The target is probable glycine cleavage system H protein 1 (lipoyl-binding domain) from Sulfolobus acidocaldarius: IATVGITDYAQKKLKDIVGIELPQVGREVTIGEQVAVVESVKAAADIFSPLSGSVLEVNKELQSSPETINKDPYGRGWIFKLK

The starting antibody Fv, with heavy (HC) and light (LC) chains each numbered sequentially: VH: QVQLVQSGAEVKKPGASVKVSCKGSGYTFTDHAIHWVRQAPGQRLEWIGEIDPRHGVAYYNQKFKGRVTLTVDISASTAYMELSSLRSEDTAVYYCARLIVLPNMLIYLDVWGQGTLVTVSS VL: DVVMTQSPLSLPVTPGEPASISCRSSQSIVDSDGDSYLNWYLQKPGQSPQLLIYGASNRASGVPDRFSGSGSGTDFTLKISRVEAEDVGVYYCMQVGDLPYTFGQGTKVEIK

Folding the sequences together gives this model.
Amino acid sequence: IATVGITDYAQKKLKDIVGIELPQVGREVTIGEQVAVVESVKAAADIFSPLSGSVLEVNKELQSSPETINKDPYGRGWIFKLK
Amino acid sequence: QVQLVQSGAEVKKPGASVKVSCKGSGYTFTDHAIHWVRQAPGQRLEWIGEIDPRHGVAYYNQKFKGRVTLTVDISASTAYMELSSLRSEDTAVYYCARLIVLPNMLIYLDVWGQGTLVTVSS
Amino acid sequence: DVVMTQSPLSLPVTPGEPASISCRSSQSIVDSDGDSYLNWYLQKPGQSPQLLIYGASNRASGVPDRFSGSGSGTDFTLKISRVEAEDVGVYYCMQVGDLPYTFGQGTKVEIK
């Protein structure tokens, strides 16, 4: 099981994150496929899958509190999990 | 020798799409992001976006969001920029360029492709 | 967006004389460590841009020492101590401190 998010470098570059498009649970993805979109006050960013697999879980907290990615990108700011 | 070689010139009609390729050689492709920049005739350079294959992220200038898609084919050491719903004002030379990130986090574009002219005309 | 403003926009020079190009940003592009996120490029006629200066004052590899950059905050300067014929083209400043990255209008340097 892999947990996917963005780096501290990436969240600093984007500044305040204001929205996210999460993948559907159960979606089959391939390595390098666009899986999620993060929107900030500065830019939009496509998030690609680091591995092939199926989406096991998504962090639904981010739909109401996307700024969690800025605050804790390696912990509570995770975006999706792959199997 | 580090090199970025782009695909050839394109002529398109309004409403069409274009996909420009940018092949890197002479370096480890996944170690560096690729930026896309355009220059319309007589205009300043304009940043379109960046794709970072190492970190799995593509960033877009909001001006182009919804019309631009940046992708890579790592096995081919090639980046792509696709621009859809073309308009006459999209007529420009499109450049790819390699990003260097220094330890102190200063950044710059060190190597540029030769440019790809995209002409959008009725 | 950070607006970058260059002056002059046209700079005819006599070979062997100095040249100076100003670039101003609409907001500070210096980080808390004092690093300036300002780069200079030269686009020679018919060519792609080429890097001259990064971080406001650092010459890129292979760039002659007649080129120098200075400045901090919002006010930056590129100087050419003695202009040569090969220096003609359009000079651009580029800020890389805040998305979206932006360029100045360009300064066309030509021999008069």

All structures and effects on binding described here are computed predictions, not laboratory measurements.

## Mutant 1: HC Gly56Gln + HC Leu99Arg

Relative to the starting design, predicted binding improves. HC Gln56 keeps the backbone hydrogen bond to target Phe48 and adds side-chain packing against it. HC Leu99 has no steady target contact, whereas arginine puts a positive charge near target Lys13, which hardly explains a gain. Elsewhere, HC Gln62 gains hydrogen bonds to the backbone of target Ser40 and Lys42. Neither mutation can be credited alone, and both pass into the current lead.

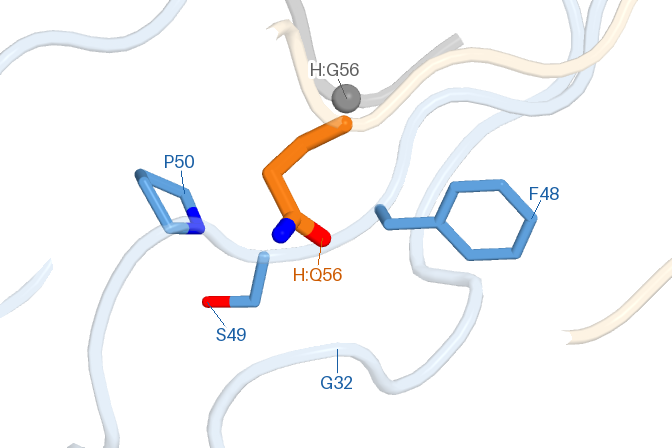
HC Gly56Gln near target Phe48, Ser49 and Pro50, with the old side chain gray, the new one orange and target residues blue. Throughout, dashed lines are the polar contacts of just the one model drawn; the description keeps to bonds found in a majority of the models.

## Mutant 2: HC Gln56Gly + HC Ile107Glu

For this pair, the model expects binding to rise. Restoring glycine gives up the packing on target Phe48 but keeps the backbone bond. HC Ile107 makes no lasting contact, while glutamate forms a salt bridge with target Lys13 and a hydrogen bond to target Tyr9. HC Arg99 now bonds to that tyrosine too. The new charge pair is the likely, though not isolated, source of the gain. This mutant becomes the current lead.

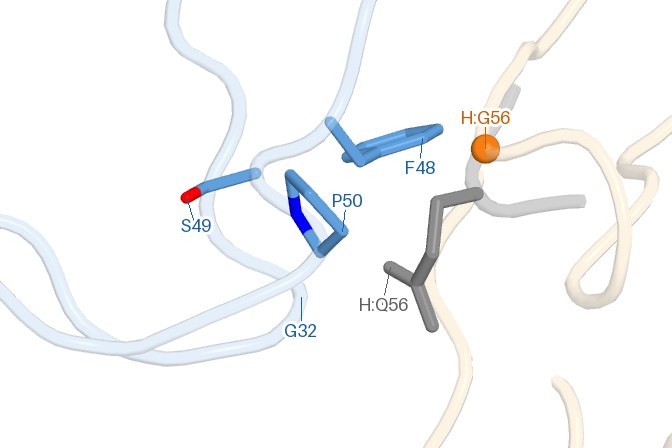
HC Gln56Gly beside target Phe48, Ser49 and Pro50.

## Mutant 3: LC Leu99Ser

The predicted interface is far worse than that of the current lead. LC Leu99 rests against target Lys13 and Ala43, and with serine the model cannot place the antibody reliably. Lysine has a long hydrocarbon stem, which leucine can cover and a small, polar serine probably cannot.

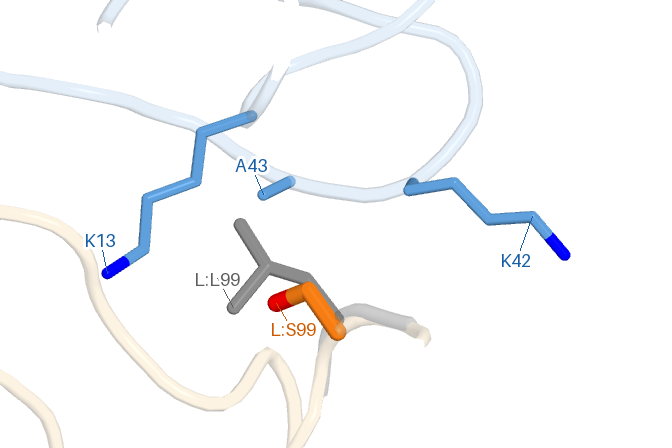
LC Leu99Ser with target Lys13, Lys42 and Ala43.

## Mutant 4: HC Tyr59Phe + LC Leu99Phe

If you make these two mutations, predicted binding goes down. Without its hydroxyl, HC residue 59 still touches target Leu14 but trades Lys13 for Ala10 and Ala45. LC Phe99 keeps the leucine's partners. The salt bridge from HC Glu50 to target Lys13 disappears, suggesting that even conservative changes around this lysine can disturb its pairing.

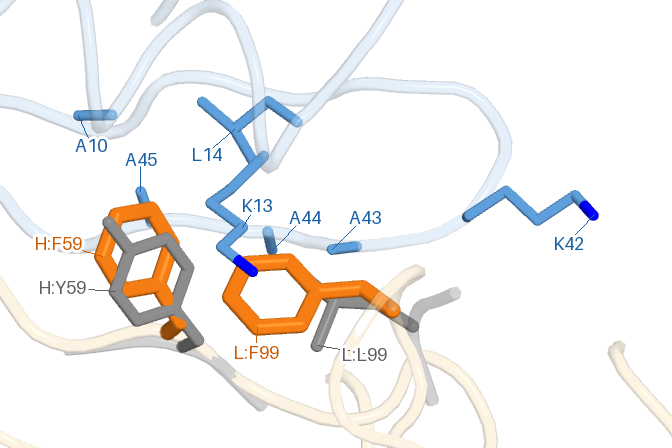
HC Tyr59Phe + LC Leu99Phe among target Ala10, Lys13, Leu14, Ala43 and Ala45.

## Mutant 5: HC Val57Ile

This mutation greatly improves predicted binding. Valine touches only target Ile47, whereas isoleucine, one carbon larger, also reaches Ala45. Alternate residues of a strand face the same way, so these two offer a continuous nonpolar patch that isoleucine probably fills better.

Other contacts adjust: LC Leu99 gains target Leu14, HC Gln62 meets target Lys42, and LC Asp98 lets go of that lysine. HC Ile57 joins the current lead.

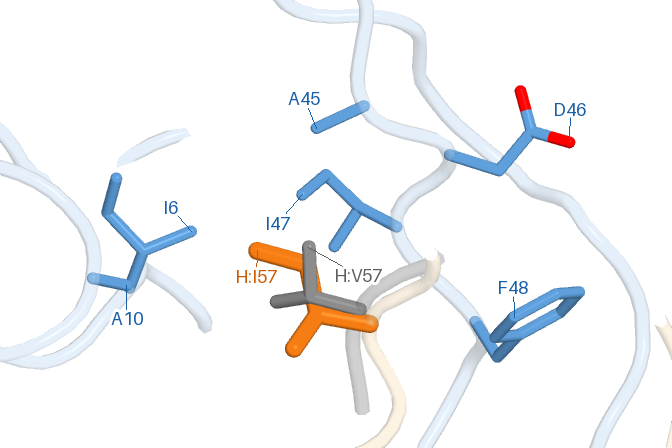
HC Val57Ile beside target Ala45, Asp46, Ile47 and Phe48.

## Mutant 6: LC Asp98Ile

Against this target, the change is predicted to be unfavorable. In the current lead, LC Asp98 forms a salt bridge with target Lys15. Isoleucine can lie against that lysine but cannot pair with its charge. The bridge from HC Glu107 to target Lys13 also goes, along with some packing on target Tyr9 and Lys12, so the cost may extend beyond the mutated site.

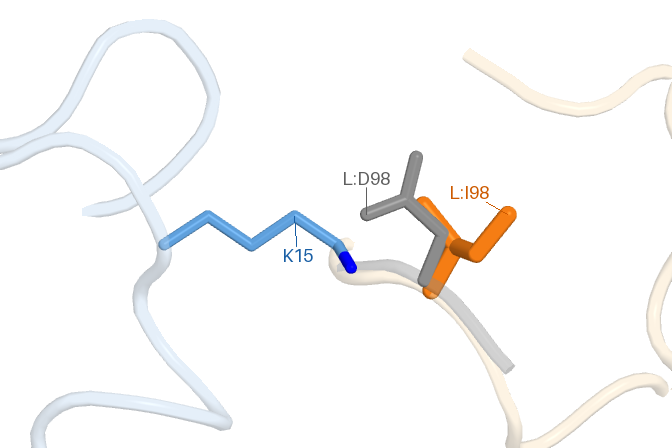
LC Asp98Ile next to target Lys15.

## Mutant 7: HC Met105Tyr + LC Leu99Ser

Relative to the current lead, modelled binding deteriorates sharply. The flexible HC Met105 touches target Tyr9 and Lys12, while tyrosine keeps only Tyr9. LC Ser99 merely grazes the surface where leucine covers target Lys13, Leu14 and Ala43. Given mutant 3, the serine could account for the drop, leaving the tyrosine's effect uncertain.

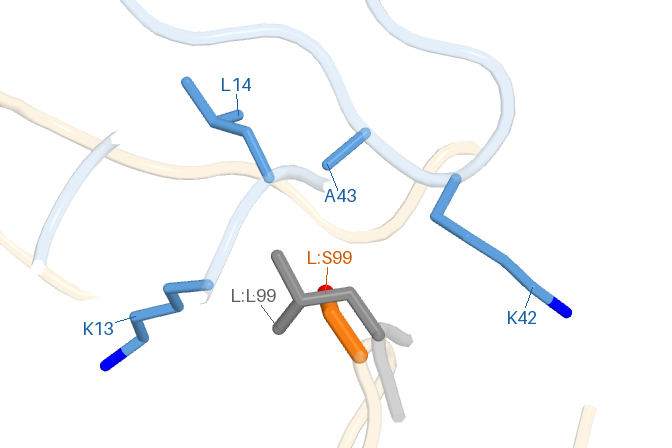
LC Leu99Ser with target Lys13, Leu14, Lys42 and Ala43.

## Mutant 8: HC Ala58Leu + HC Glu107Val

Here the model expects binding to fall steeply, and it finds no dependable arrangement of the complex. HC Ala58 bonds backbone to backbone with target Asp46 and touches Phe48, a close approach that may leave little room for leucine. Valine at HC 107 cannot make glutamate's polar contacts with target Tyr9 and Lys13. Either change could be responsible.

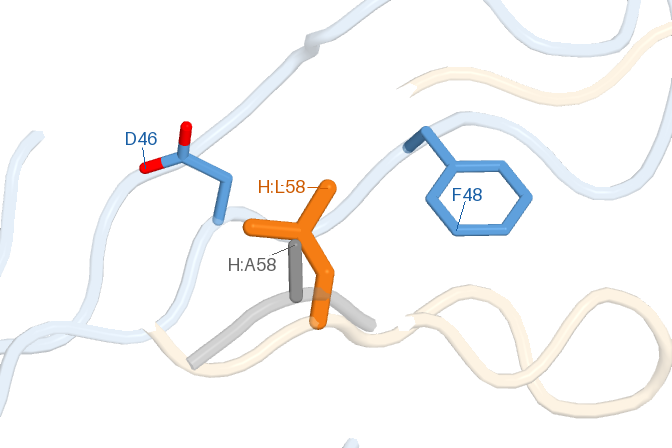
HC Ala58Leu beside target Asp46 and Phe48.

## Mutant 9: HC Glu50Gln + LC Tyr101Trp

The computed interface is much poorer than the current lead's. Glutamine resembles glutamate in shape but lacks the charge that pairs HC Glu50 with target Lys13. The antibody sits differently, with HC Gln50 just brushing target Val41. LC Tyr101 touches target Lys13 only lightly, and tryptophan finds no steady partner. The lost salt bridge is a plausible cause, though the larger ring may contribute.

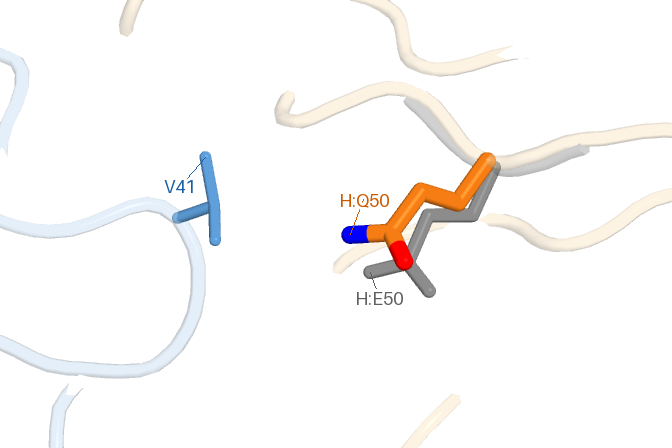
HC Glu50Gln near target Val41, with the old binder superimposed on the mutant's pose.

## Mutant 10: HC Ala58Pro

If you put proline here, expected binding goes down a long way. No reliable complex emerges, so the explanation rests on chemistry. Proline lacks an amide hydrogen and restricts the backbone, which probably disrupts the pairing of HC Ala58 with target Asp46.

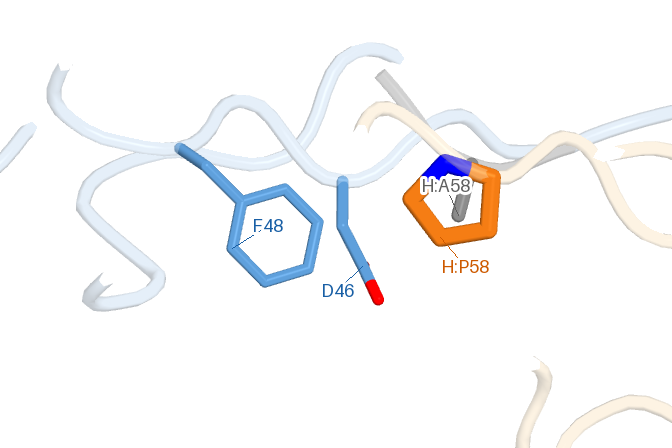
HC Ala58Pro beside target Asp46 and Phe48.

## Mutant 11: HC Ala58Pro + HC Met105Tyr

This combination severely weakens predicted binding. The antibody again has no well-defined placement, so we cannot tell whether tyrosine replaces methionine's contacts with target Tyr9 and Lys12. Proline alone suffices for a large loss, and tyrosine does not rescue it.

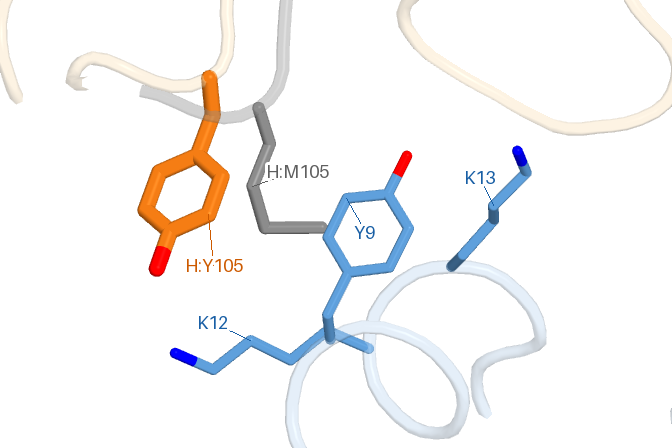
HC Met105Tyr, overlaid on the earlier design's pose, near target Tyr9, Lys12 and Lys13.

## Mutant 12: HC Ile57Arg

The prediction for this change is strongly unfavorable. HC Ile57 lies on target Ala45 and Ile47, and with arginine the binding geometry becomes uncertain. A long, charged side chain presumably suits this nonpolar patch poorly. The predicted order here is isoleucine, then valine, and arginine shows that extra size alone is no advantage.

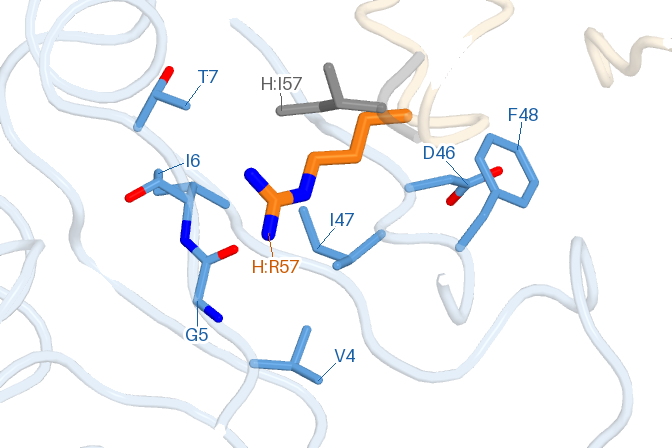
HC Ile57Arg, overlaid on the earlier design's pose, near target Ile6, Asp46, Ile47 and Phe48.

## Mutant 13: HC Glu107Ile + LC Leu99Phe

Compared with the current lead, computed binding deteriorates. HC Ile107 loses the salt bridge to target Lys13 and the hydrogen bond to Tyr9, which it now scarcely reaches. HC Arg99 and HC Val101 also lose that tyrosine. LC Phe99 keeps target Lys13 and Ala43 but exchanges Leu14 for Lys42. This agrees with mutant 2 in favoring glutamate, although phenylalanine may share the blame.

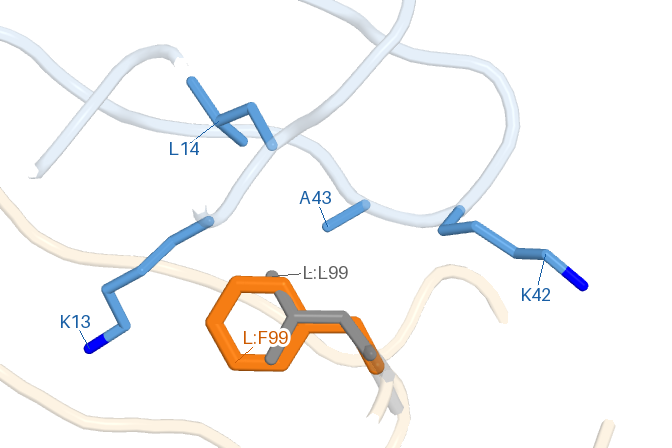
LC Leu99Phe among target Lys13, Leu14, Lys42 and Ala43.

## Mutant 14: HC Tyr59Asp + HC Val101Met

For these mutations, the model expects a large fall in binding and settles on no convincing complex. Aspartate is short and charged, so it probably cannot replace the ring of HC Tyr59 against target Lys13 and Leu14. Methionine may also crowd target Tyr9, which HC Val101 already touches.

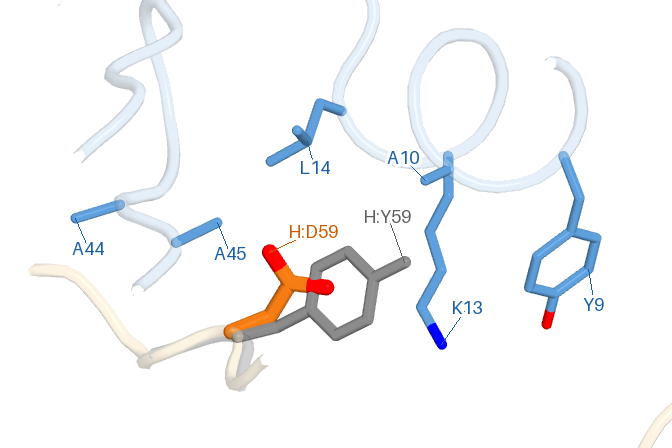
HC Tyr59Asp, overlaid on the earlier design's pose, near target Ala10, Lys13, Leu14 and Ala45.

## Mutant 15: HC Glu50Tyr + HC Gly56Tyr

The interface is predicted to be far worse than the current lead's, with no trustworthy geometry. One tyrosine removes a charge partner of target Lys13. The other adds bulk where HC Gly56 bonds to the backbone of target Phe48. Mutant 1 accommodates glutamine there, so glycine is not essential, but a ring may be harder to fit.

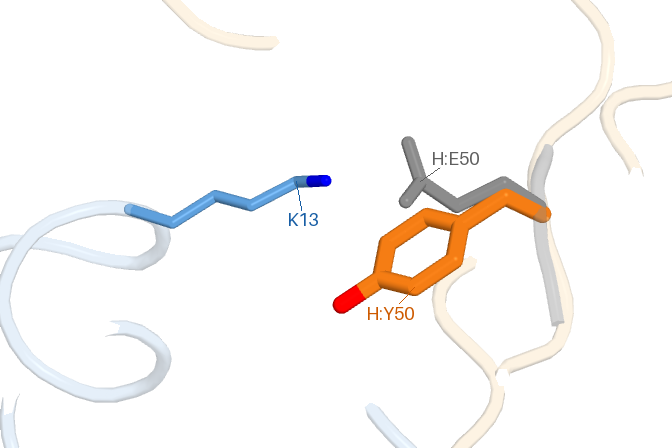
HC Glu50Tyr, overlaid on the earlier design's pose, beside target Lys13.

## Mutant 16: HC Met105Phe + LC Leu99Glu

If you make this pair, modelled binding drops markedly, and the antibody docks differently. HC residue 105 leaves target Tyr9 and Lys12 for Leu14, Lys42 and Ala43. LC Glu99 pairs with target Lys15 instead of covering Lys13, Leu14 and Ala43. The new contacts apparently do not repay the loss of the original packing.

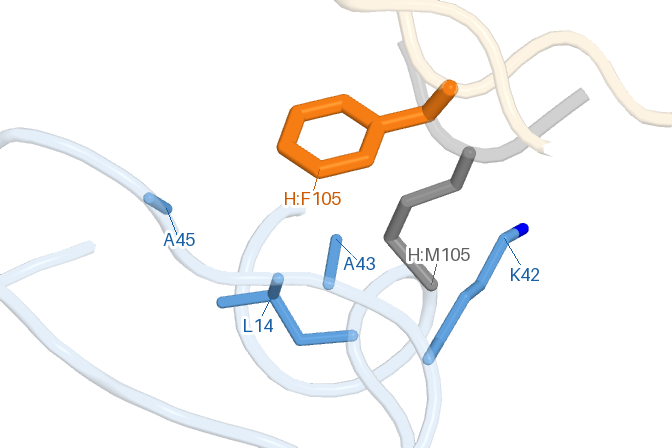
HC Met105Phe near target Leu14, Lys42 and Ala43, with the old binder superimposed on the mutant's pose.

## Mutant 17: HC Arg99Leu

This reversion has essentially no effect on predicted binding. Leucine gives up the hydrogen bond to target Tyr9 but also removes a positive charge near target Lys13. HC His55 gains contacts with target Thr7 and Tyr9, while some packing elsewhere is lost. These effects may cancel. Arginine thus appears dispensable in this background, though the current lead retains it.

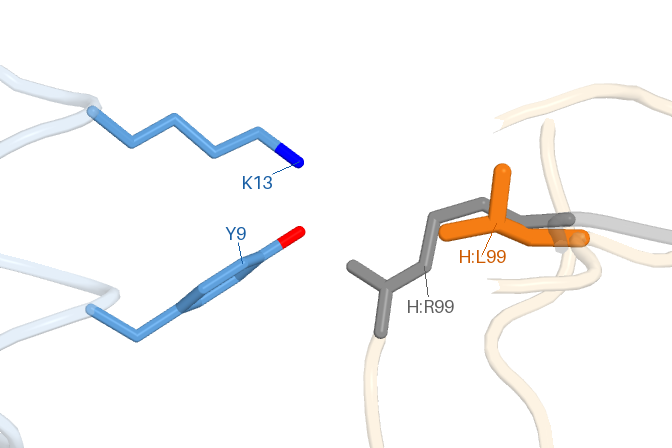
HC Arg99Leu near target Tyr9 and Lys13.

## The final design and what the target wants

Mutant 5 ranks best overall, with predicted binding far better than the start. It carries HC Val57Ile + HC Leu99Arg + HC Ile107Glu: VH: QVQLVQSGAEVKKPGASVKVSCKGSGYTFTDHAIHWVRQAPGQRLEWIGEIDPRHGIAYYNQKFKGRVTLTVDISASTAYMELSSLRSEDTAVYYCARRIVLPNMLEYLDVWGQGTLVTVSS VL: DVVMTQSPLSLPVTPGEPASISCRSSQSIVDSDGDSYLNWYLQKPGQSPQLLIYGASNRASGVPDRFSGSGSGTDFTLKISRVEAEDVGVYYCMQVGDLPYTFGQGTKVEIK

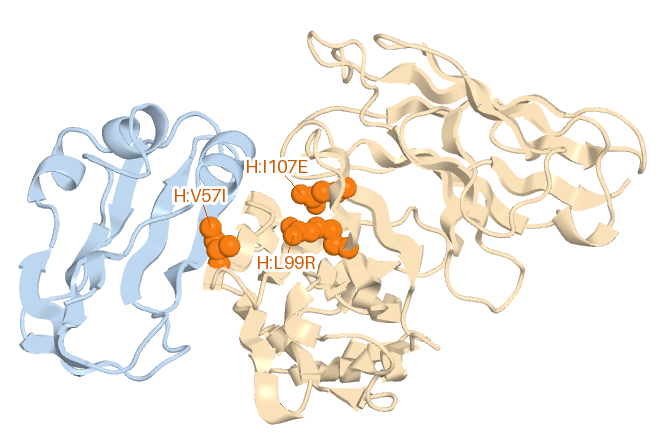
The whole final complex, with the target pale blue, the binder pale orange and side chains that differ from the start as orange spheres.

The predictions favor a binder that pairs with the target strand from Ala44 to Phe48, through the backbones of HC Gly56, Ala58 and Tyr60. Isoleucine at HC 57, covering target Ala45 and Ile47, is the one improvement isolated by a single mutation. Avoid arginine there, and keep alanine at HC 58, avoiding proline and probably bulky residues.

They also favor surrounding target Lys13 with acids for its charge, HC Glu50 and Glu107, and packing partners, HC Tyr59 and LC Leu99. Serine at LC 99 is costly by itself, and mutants carrying phenylalanine or glutamate there also fare worse. Support for the three HC positions comes from paired mutations and is less certain.

Finally, the model prefers aspartate to isoleucine at LC 98, facing target Lys15, gives no reason to replace HC Met105 with an aromatic residue, and accepts either arginine or leucine at HC 99.